# Side-chain swaps in a minibinder against an importin-11-like protein

## The starting design

The starting design was a 65-residue minibinder with three helices, modelled against an importin-11-like protein from Chordata. The target sequence may represent a single domain of that protein.

Target: MDFATASSVVLETLTKATSQDQTILKPAEQQLKQWETQPGFYSILVTIFSNHAISLNVRWLAVLYFKNGVDRYWRRTAPNMMIKESPGLIRRRAVTISEI

Starting binder: QSFADYFDLGAILEMMVENGQASSEEEAIEKLRNIFKGFDGLSEEEREEFLEMFDEMLEDYLRRR

Predicted complex (target, then binder):
Amino acid sequence: MDFATASSVVLETLTKATSQDQTILKPAEQQLKQWETQPGFYSILVTIFSNHAISLNVRWLAVLYFKNGVDRYWRRTAPNMMIKESPGLIRRRAVTISEI
Amino acid sequence: QSFADYFDLGAILEMMVENGQASSEEEAIEKLRNIFKGFDGLSEEEREEFLEMFDEMLEDYLRRR
Repeated sequence: MDFATASSVVLETLTKATSQDQTILKPAEQQLKQWETQPGFYSILVTIFSNHAISLNVRWLAVLYFKNGVDRYWRRTAPNMMIKESPGLIRRRAVTISEI
Repeated sequence: QSFADYFDLGAILEMMVENGQASSEEEAIEKLRNIFKGFDGLSEEEREEFLEMFDEMLEDYLRRR
């Protein structure tokens, strides 16, 4: 699967993750969670949140997944993140959106 | 390295240049910083957190590059 095709699939999945419909939202959240550890996912997120033609809600969710991935997989200090950052603010907003 | 398996700033910067989003690595870095600095969906506190995070990632990347 090439980068352009993968980017389209991620964009569609992020869009579904902004849905109020649980039957659409929940599978989308599960898919995004599985992608958090896949090579190339974070490059795709950058292309999405940097593209102003994409709606702000979708771009915002993309930037939240990006921040979460940095906190968990790059910093190696995720257990101590309450000391440095407040990812709870960003995560609470994303979780609130996705749990409806 | 093990932490680079999932998250790799160098790969992100390279993708931005290859895709024409930036003409150079330096421009890609500047564009990413400006995105976090001016992202409308974030509060001022969140923008500061993202900028600090980005600067830390960048320092590590440049040291290892």

The binder lay across a largely helical, hydrophobic surface. Its Phe7, Ile12, Leu32 and Phe36 covered the region around target Tyr42, Val46, Phe49 and Phe66. In the loop after the second helix, binder Phe39 rested against target Leu56, Arg59, Trp60 and Val63. The third helix brought Phe50, Met53 and Met57 to the stretch of target between Val63 and Arg75.

All structures and binding effects described here were computed, and confirming them would take experiments. Each trial altered the current lead, the best design up to that point, and was compared with it. Every swap refers to a binder residue.

## Trial 1: Asn19→Ser and Leu42→Ser

Asn19→Ser with Leu42→Ser was predicted to weaken binding greatly. Asn19 had grazed target Phe3 and Thr47, and Leu42 had grazed target Trp60 and Val63. The variant had no reliable placement on the target, and the loss of such light contacts did not readily explain why.

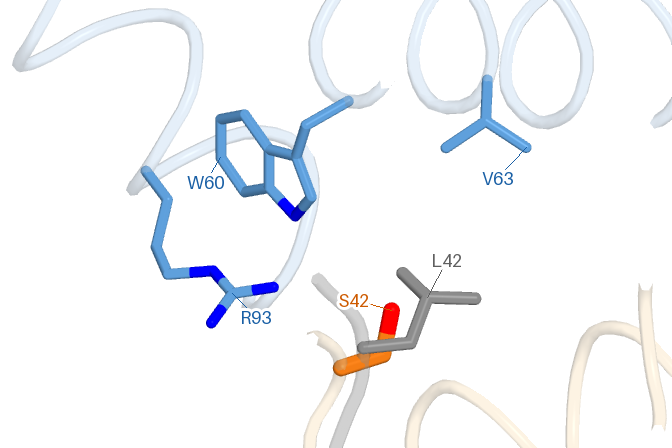
Leu42→Ser near target Trp60, Val63 and Arg93, overlaid on the earlier pose, with the old side chain gray, the new one orange and target residues blue. Dashes in these pictures mark polar contacts in a single prediction; the text follows the consensus of the predictions, so the two can differ.

## Trial 2: Ile12→Tyr and Phe39→Glu

Ile12→Tyr and Phe39→Glu were together predicted to be tolerated, with little net change. In a shifted pose, Tyr12 kept isoleucine's contacts with target Ser43 and Val46, lost Tyr42 and Phe66, and hydrogen-bonded to Thr47. Glu39 gave up the ring's broad packing but touched target Phe49 and formed a salt bridge with Arg59. Polar gains may have offset hydrophobic losses. The starting design remained the current lead.

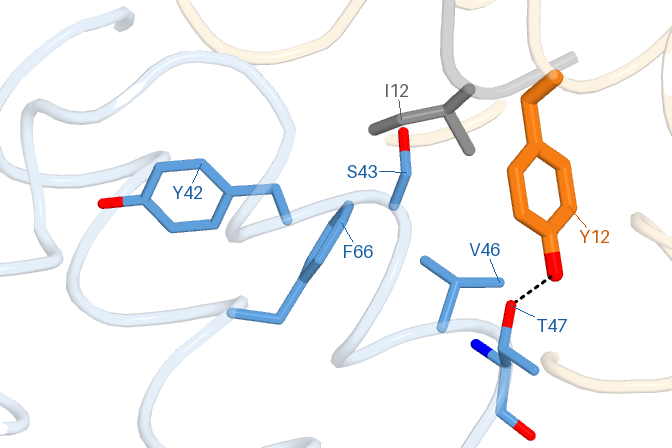
Ile12→Tyr with target Tyr42, Ser43, Val46, Thr47 and Phe66.

## Trial 3: Phe39→Ile and Met57→Gln

Combining Phe39→Ile with Met57→Gln was predicted to be severely damaging, and no dependable pose emerged. Isoleucine offered less surface to the site around target Trp60, with no charge to engage Arg59. Glutamine introduced a polar amide where methionine had met target Phe66, Val70 and Trp74. Either swap could have been responsible.

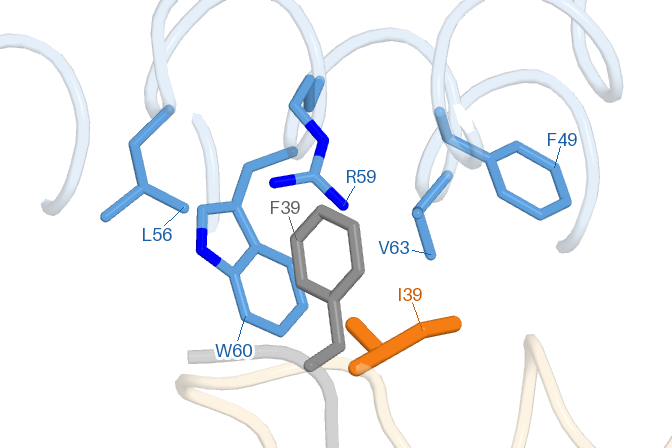
Phe39→Ile with target Phe49, Leu56, Arg59, Trp60 and Val63.

## Trial 4: Gln21→Glu and Glu46→Ala

A large drop in binding was predicted for Gln21→Glu with Glu46→Ala. Loop residue Gln21 had lightly touched target Thr47 and Ser50, while Glu46, in the third helix, had leaned on target Ile90. These modest contacts did little to explain why the variant's position became uncertain.

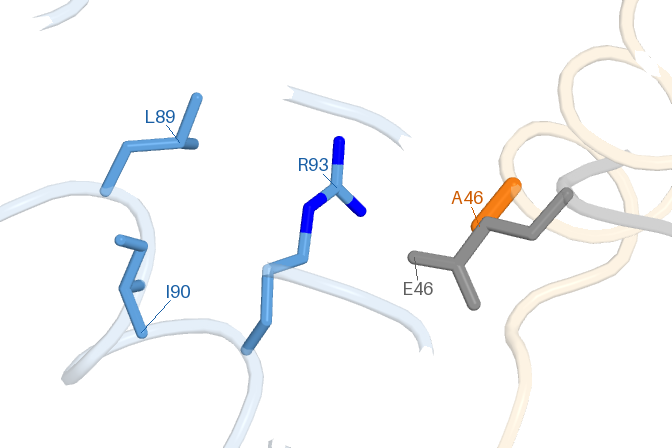
Glu46→Ala with target Leu89, Ile90 and Arg93.

## Trial 5: Glu46→Ser and Asp60→Glu

Glu46→Ser plus Asp60→Glu was predicted to weaken binding sharply, leaving no credible pose. Serine shortened the side chain that had reached target Ile90, and glutamate lengthened the one beside target Trp74. Serine supports helices less well than glutamate, which may have mattered, but neither swap was isolated.

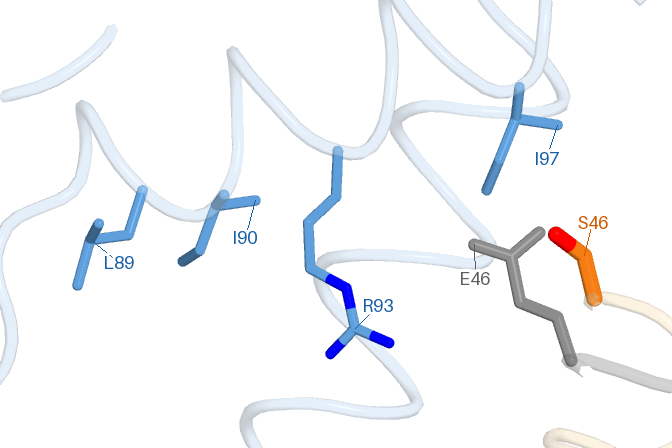
Glu46→Ser with target Leu89, Ile90, Arg93 and Ile97.

## Trial 6: Asp40→Asn and Leu42→Phe

The pairing of Asp40→Asn and Leu42→Phe was predicted to be highly damaging. Both original residues lay in a loop at the interface margin, Asp40 brushing target Leu56 and Leu42 brushing Trp60 and Val63. The variant lost a charge and gained a ring, but it could not be placed reliably enough to show which mattered.

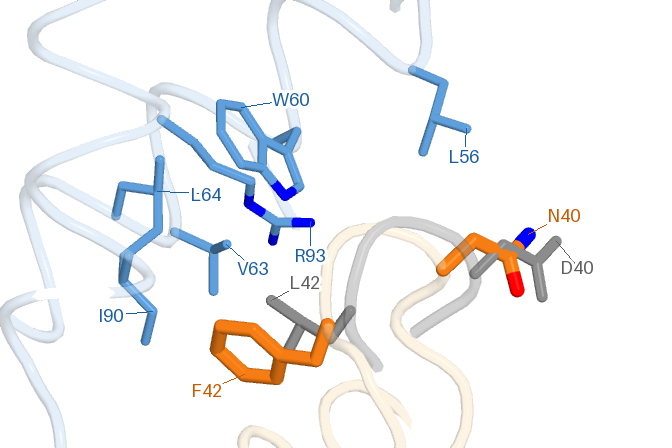
Leu42→Phe and Asp40→Asn, overlaid on the earlier pose, near target Leu56, Trp60, Val63 and Leu64.

## Trial 7: Met15→Glu and Met53→Lys

Met15→Glu together with Met53→Lys was predicted to strengthen binding. In the first helix, Glu15 retained contact with target Phe3 and Ser43 but left Val46 and Thr47. Lys53 lay against target Val70 and Trp74, where methionine had touched Phe66, Lys67, Val70 and Arg75. The pose shifted, bringing binder Phe50 onto target Phe66 and Val70, and binder Phe7 onto target Tyr73.

Both new side chains can pack through their carbon segments while exposing a charged tip, which plausibly suited the interface edges. The pair was carried forward as the current lead.

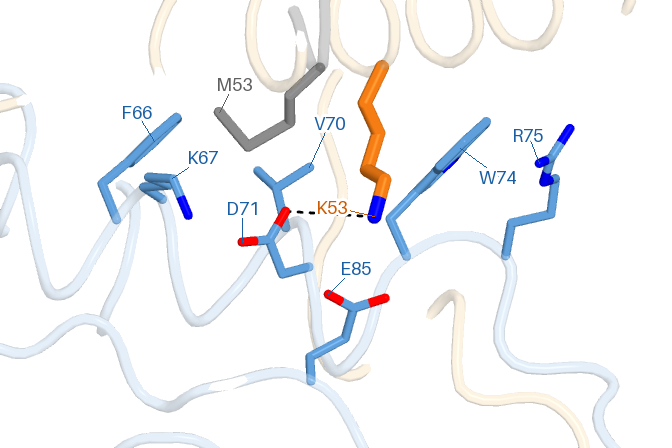
Met53→Lys with target Phe66, Lys67, Val70, Asp71, Trp74 and Arg75.

## Trial 8: Glu46→Thr and Met57→Tyr

Binding was predicted to weaken substantially with Glu46→Thr and Met57→Tyr. Glu46 no longer had a consistent target partner, whereas Met57 sat against target Val70 and Trp74. A rigid tyrosine may have fitted poorly there, or threonine may have unsettled the helix. The complex was too uncertain to distinguish these possibilities.

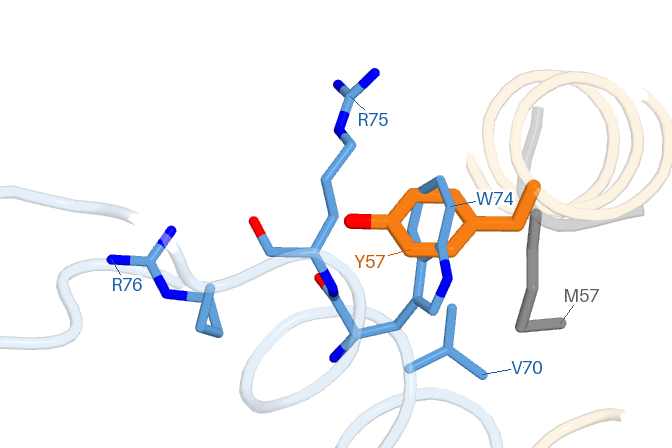
Met57→Tyr, overlaid on the earlier pose, with target Val70, Trp74, Arg75 and Arg76.

## Trial 9: Phe3→Met and Phe7→Trp

Phe3→Met with Phe7→Trp was predicted to be very damaging, and the binder found no settled position. Binder Phe3 had touched target Arg76, while Phe7 had nestled among target Tyr42, Phe66, Gly69, Val70 and Tyr73. The larger tryptophan ring may have crowded that site, although the swaps were not separated.

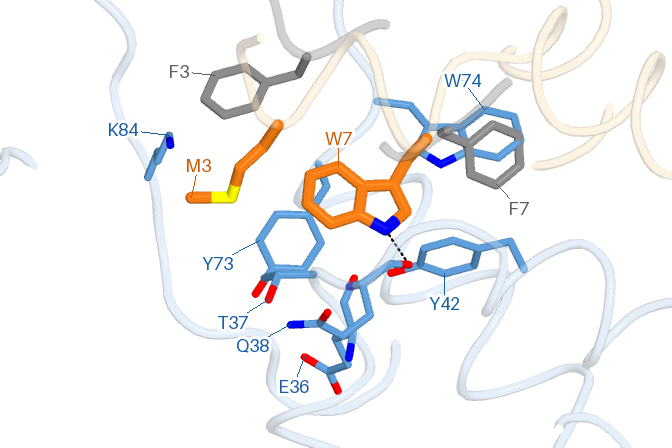
Phe7→Trp and Phe3→Met near target Thr37, Tyr42, Tyr73 and Trp74.

## Trial 10: Met57→Ile

On its own, Met57→Ile was predicted to weaken binding. Isoleucine met the same target residues, Val70 and Trp74, and binder Ile12 and Ile35 even gained contacts, so the contacts did not explain the loss. Methionine's flexible, unbranched chain may simply have fitted better.

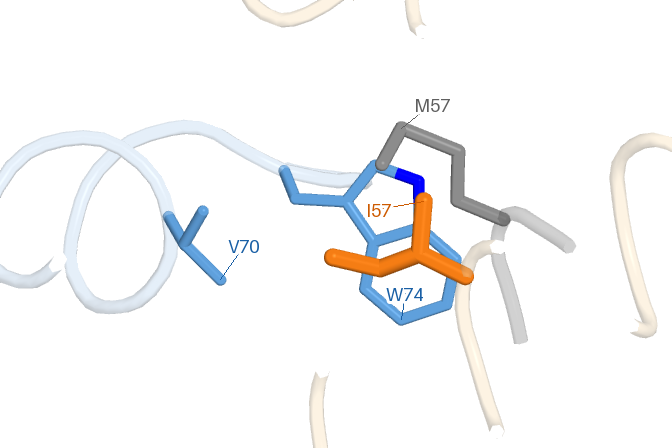
Met57→Ile with target Val70 and Trp74.

## Trial 11: Phe7→Trp and Asp40→Tyr

Phe7→Trp, now with Asp40→Tyr, was predicted to weaken binding severely. No trustworthy pose was obtained. Asp40 had only skimmed target Trp60, whereas Phe7 was extensively engaged around target Tyr42 and Phe66. The result again fitted a size limit at position 7, though disturbance of the loop by Tyr40 remained possible.

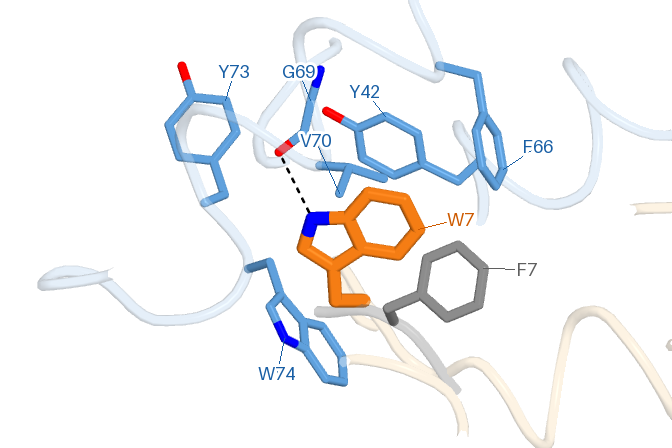
Phe7→Trp with target Tyr42, Phe66, Gly69, Val70, Tyr73 and Trp74.

## Trial 12: Glu46→Asp and Met57→Glu

The swaps Glu46→Asp and Met57→Glu were predicted to be strongly damaging, with the binding arrangement left unresolved. Glu57 put a charge where methionine had covered target Val70 and Trp74, probably an unfavorable exchange. Position 46 had no regular target contact to lose, but aspartate may have destabilized its helix.

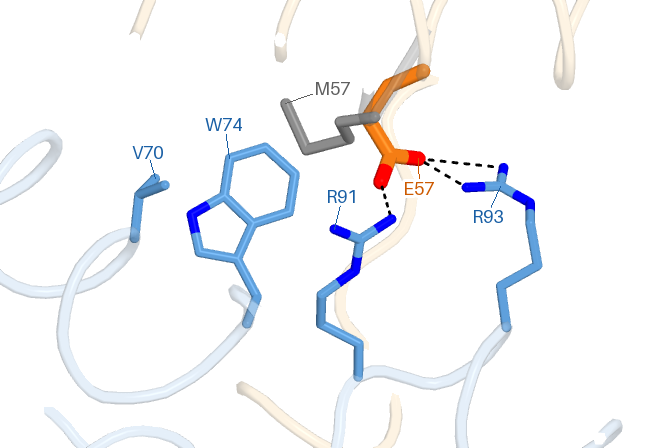
Met57→Glu with target Val70, Trp74, Arg91 and Arg93.

## Trial 13: Glu15→Tyr and Phe36→Ile

Much weaker binding was predicted for Glu15→Tyr with Phe36→Ile, which yielded no convincing complex. Tyrosine added bulk at the position facing target Phe3 and Ser43. Isoleucine replaced a ring that had contacted target Val63 and Phe66, and its branching near the backbone may have suited the second helix poorly.

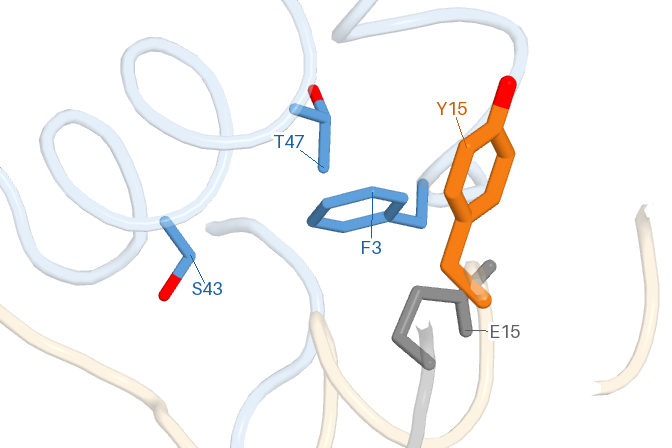
Glu15→Tyr with target Phe3, Ser43 and Thr47.

## Trial 14: Gln21→Arg and Phe39→Leu

Gln21→Arg alongside Phe39→Leu was predicted to weaken binding drastically. In the current lead, Gln21 hydrogen-bonded to target Ser50, and Phe39 lay against target Trp60, Val63 and Leu64. Disrupting either interaction could have accounted for the lack of a well-defined pose.

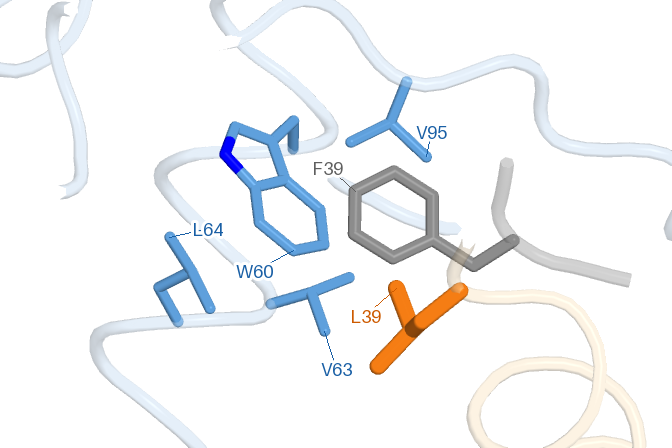
Phe39→Leu with target Trp60, Val63, Leu64 and Val95.

## Trial 15: Phe36→Leu and Asp60→Glu

Phe36→Leu and Asp60→Glu were jointly predicted to be advantageous. Leu36 kept the contact with target Phe66 but released Val63. As the pose shifted, binder Leu32 and Phe54 also reached Phe66, while binder Ile12 left it. Glu60 formed a salt bridge with target Arg75, whereas aspartate had rested on Trp74.

The smaller leucine may have let its neighbors close around Phe66, and the longer acid may have helped, but their contributions could not be separated. Both were retained in the current lead.

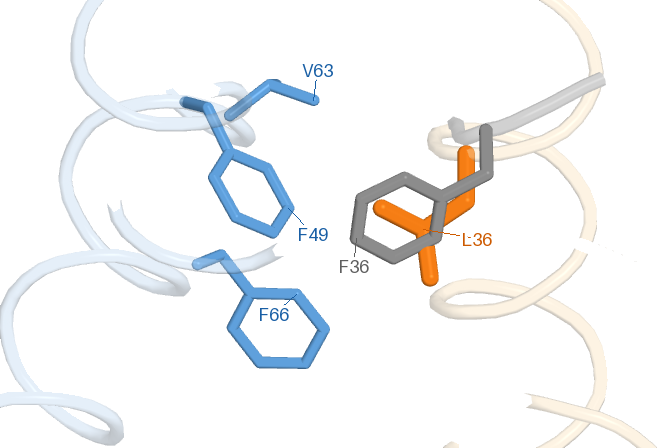
Phe36→Leu with target Phe49, Val63 and Phe66, the old binder overlaid on the new pose.

## Trial 16: Phe3→Met and Leu42→Arg

Phe3→Met with Leu42→Arg was predicted to be tolerated, leaving binding about the same. Binder Phe3 had only grazed target Thr77, and methionine found no lasting partner. Arg42 brought a positive charge close to target Lys67, which leucine had touched. Meanwhile, binder Phe39 left target Leu64 and gained Phe49, Leu56 and Arg59, perhaps offsetting the repulsion. Neither swap was kept.

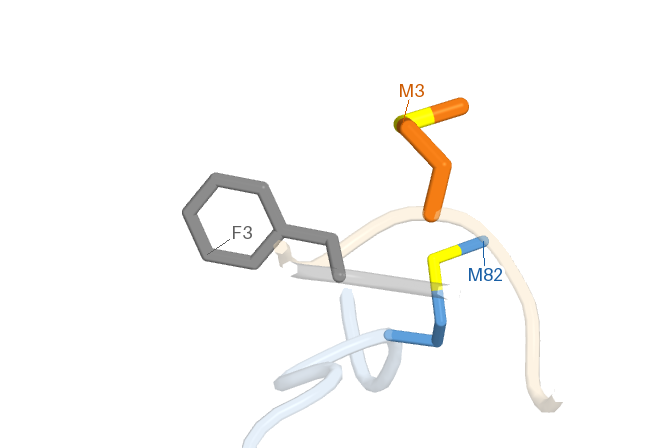
Phe3→Met with target Met82, the old binder overlaid on the new pose.

## Trial 17: Leu42→Phe

Leu42→Phe alone was predicted to strengthen binding. The ring preserved leucine's contact with target Lys67 and extended onto Trp60 and Val63. The pose shifted, and binder Phe39 again traded target Leu64 for Phe49, Leu56 and Arg59. Because that trade had brought no net gain in trial 16, the new ring's own packing was a likely source of the benefit.

This variant became the current lead. The contrast with trial 6 suggested that Asp40→Asn, or the earlier sequence background, had been the obstacle there.

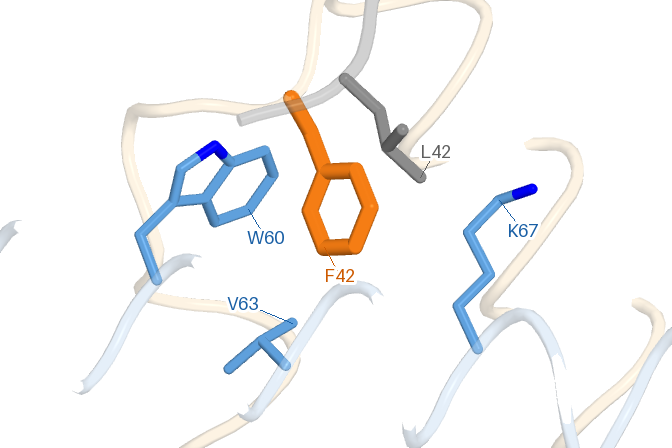
Leu42→Phe with target Trp60, Val63 and Lys67.

## Trial 18: Ala4→Ser and Met57→Ile

Ala4→Ser with Met57→Ile was predicted to be damaging. Neither residue at position 4 engaged the target consistently. Ile57 still touched target Val70 and Trp74, but the pose moved and binder Lys53 lost its contact with Trp74. Given trial 10, isoleucine was the likelier cause, and the swaps were not adopted.

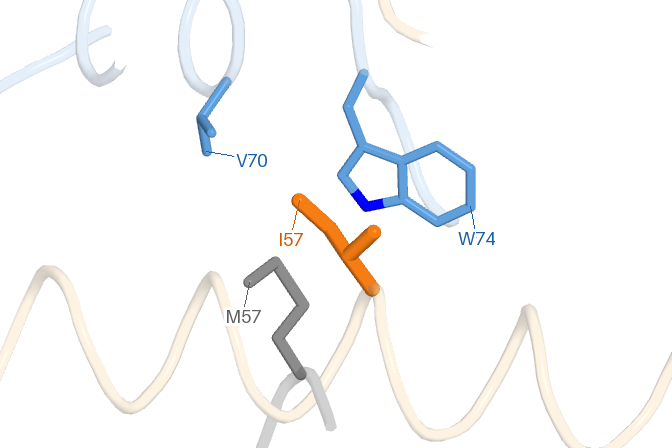
Met57→Ile beside target Val70 and Trp74.

## The final design

The best design overall came from trial 17 and carried Met15→Glu, Phe36→Leu, Leu42→Phe, Met53→Lys and Asp60→Glu.

Final binder: QSFADYFDLGAILEEMVENGQASSEEEAIEKLRNILKGFDGFSEEEREEFLEKFDEMLEEYLRRR

It was predicted to bind far better than the starting design, with a confidently modelled interface. Binder Lys53 now formed a salt bridge with target Asp71. Binder Glu60 lay against target Trp74, so its earlier bridge to Arg75 had not persisted.

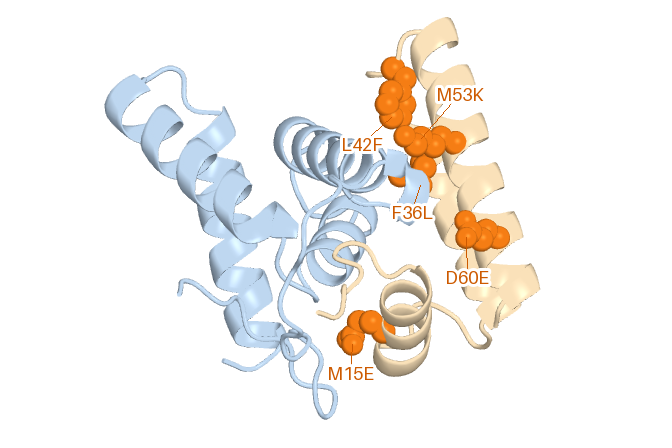
The whole final complex, with the target pale blue, the binder pale orange and side chains that differ from the start as orange spheres.

## What the predictions favor for this target

The predictions favored hydrophobic coverage of target Val46, Phe49, Phe66 and Val70, shared among binder Phe7, Ile12, Met16, Leu32, Ile35, Leu36, Phe50 and Phe54. Around target Trp60 and Val63, they favored phenylalanines at binder positions 39 and 42, with the latter supported by a single swap. Glutamate at 39, able to pair with target Arg59, was tolerated alongside Tyr12.

Against target Val70 and Trp74, methionine at binder position 57 outperformed isoleucine, and every variant replacing it was predicted to bind less well. At the edges, the best design used long charged side chains, Glu15, Lys53 and Glu60, although each arrived as part of a pair. Binder Gln21 supplied a hydrogen bond to target Ser50.

The predictions argued against tryptophan at binder position 7, isoleucine or leucine at 39, and replacing Gln21, Asp40 or Glu46. These cautions came only from paired swaps and remained tentative. Trials 6 and 17 showed why: a swap from a poorly performing pair could still be favored alone in a later design.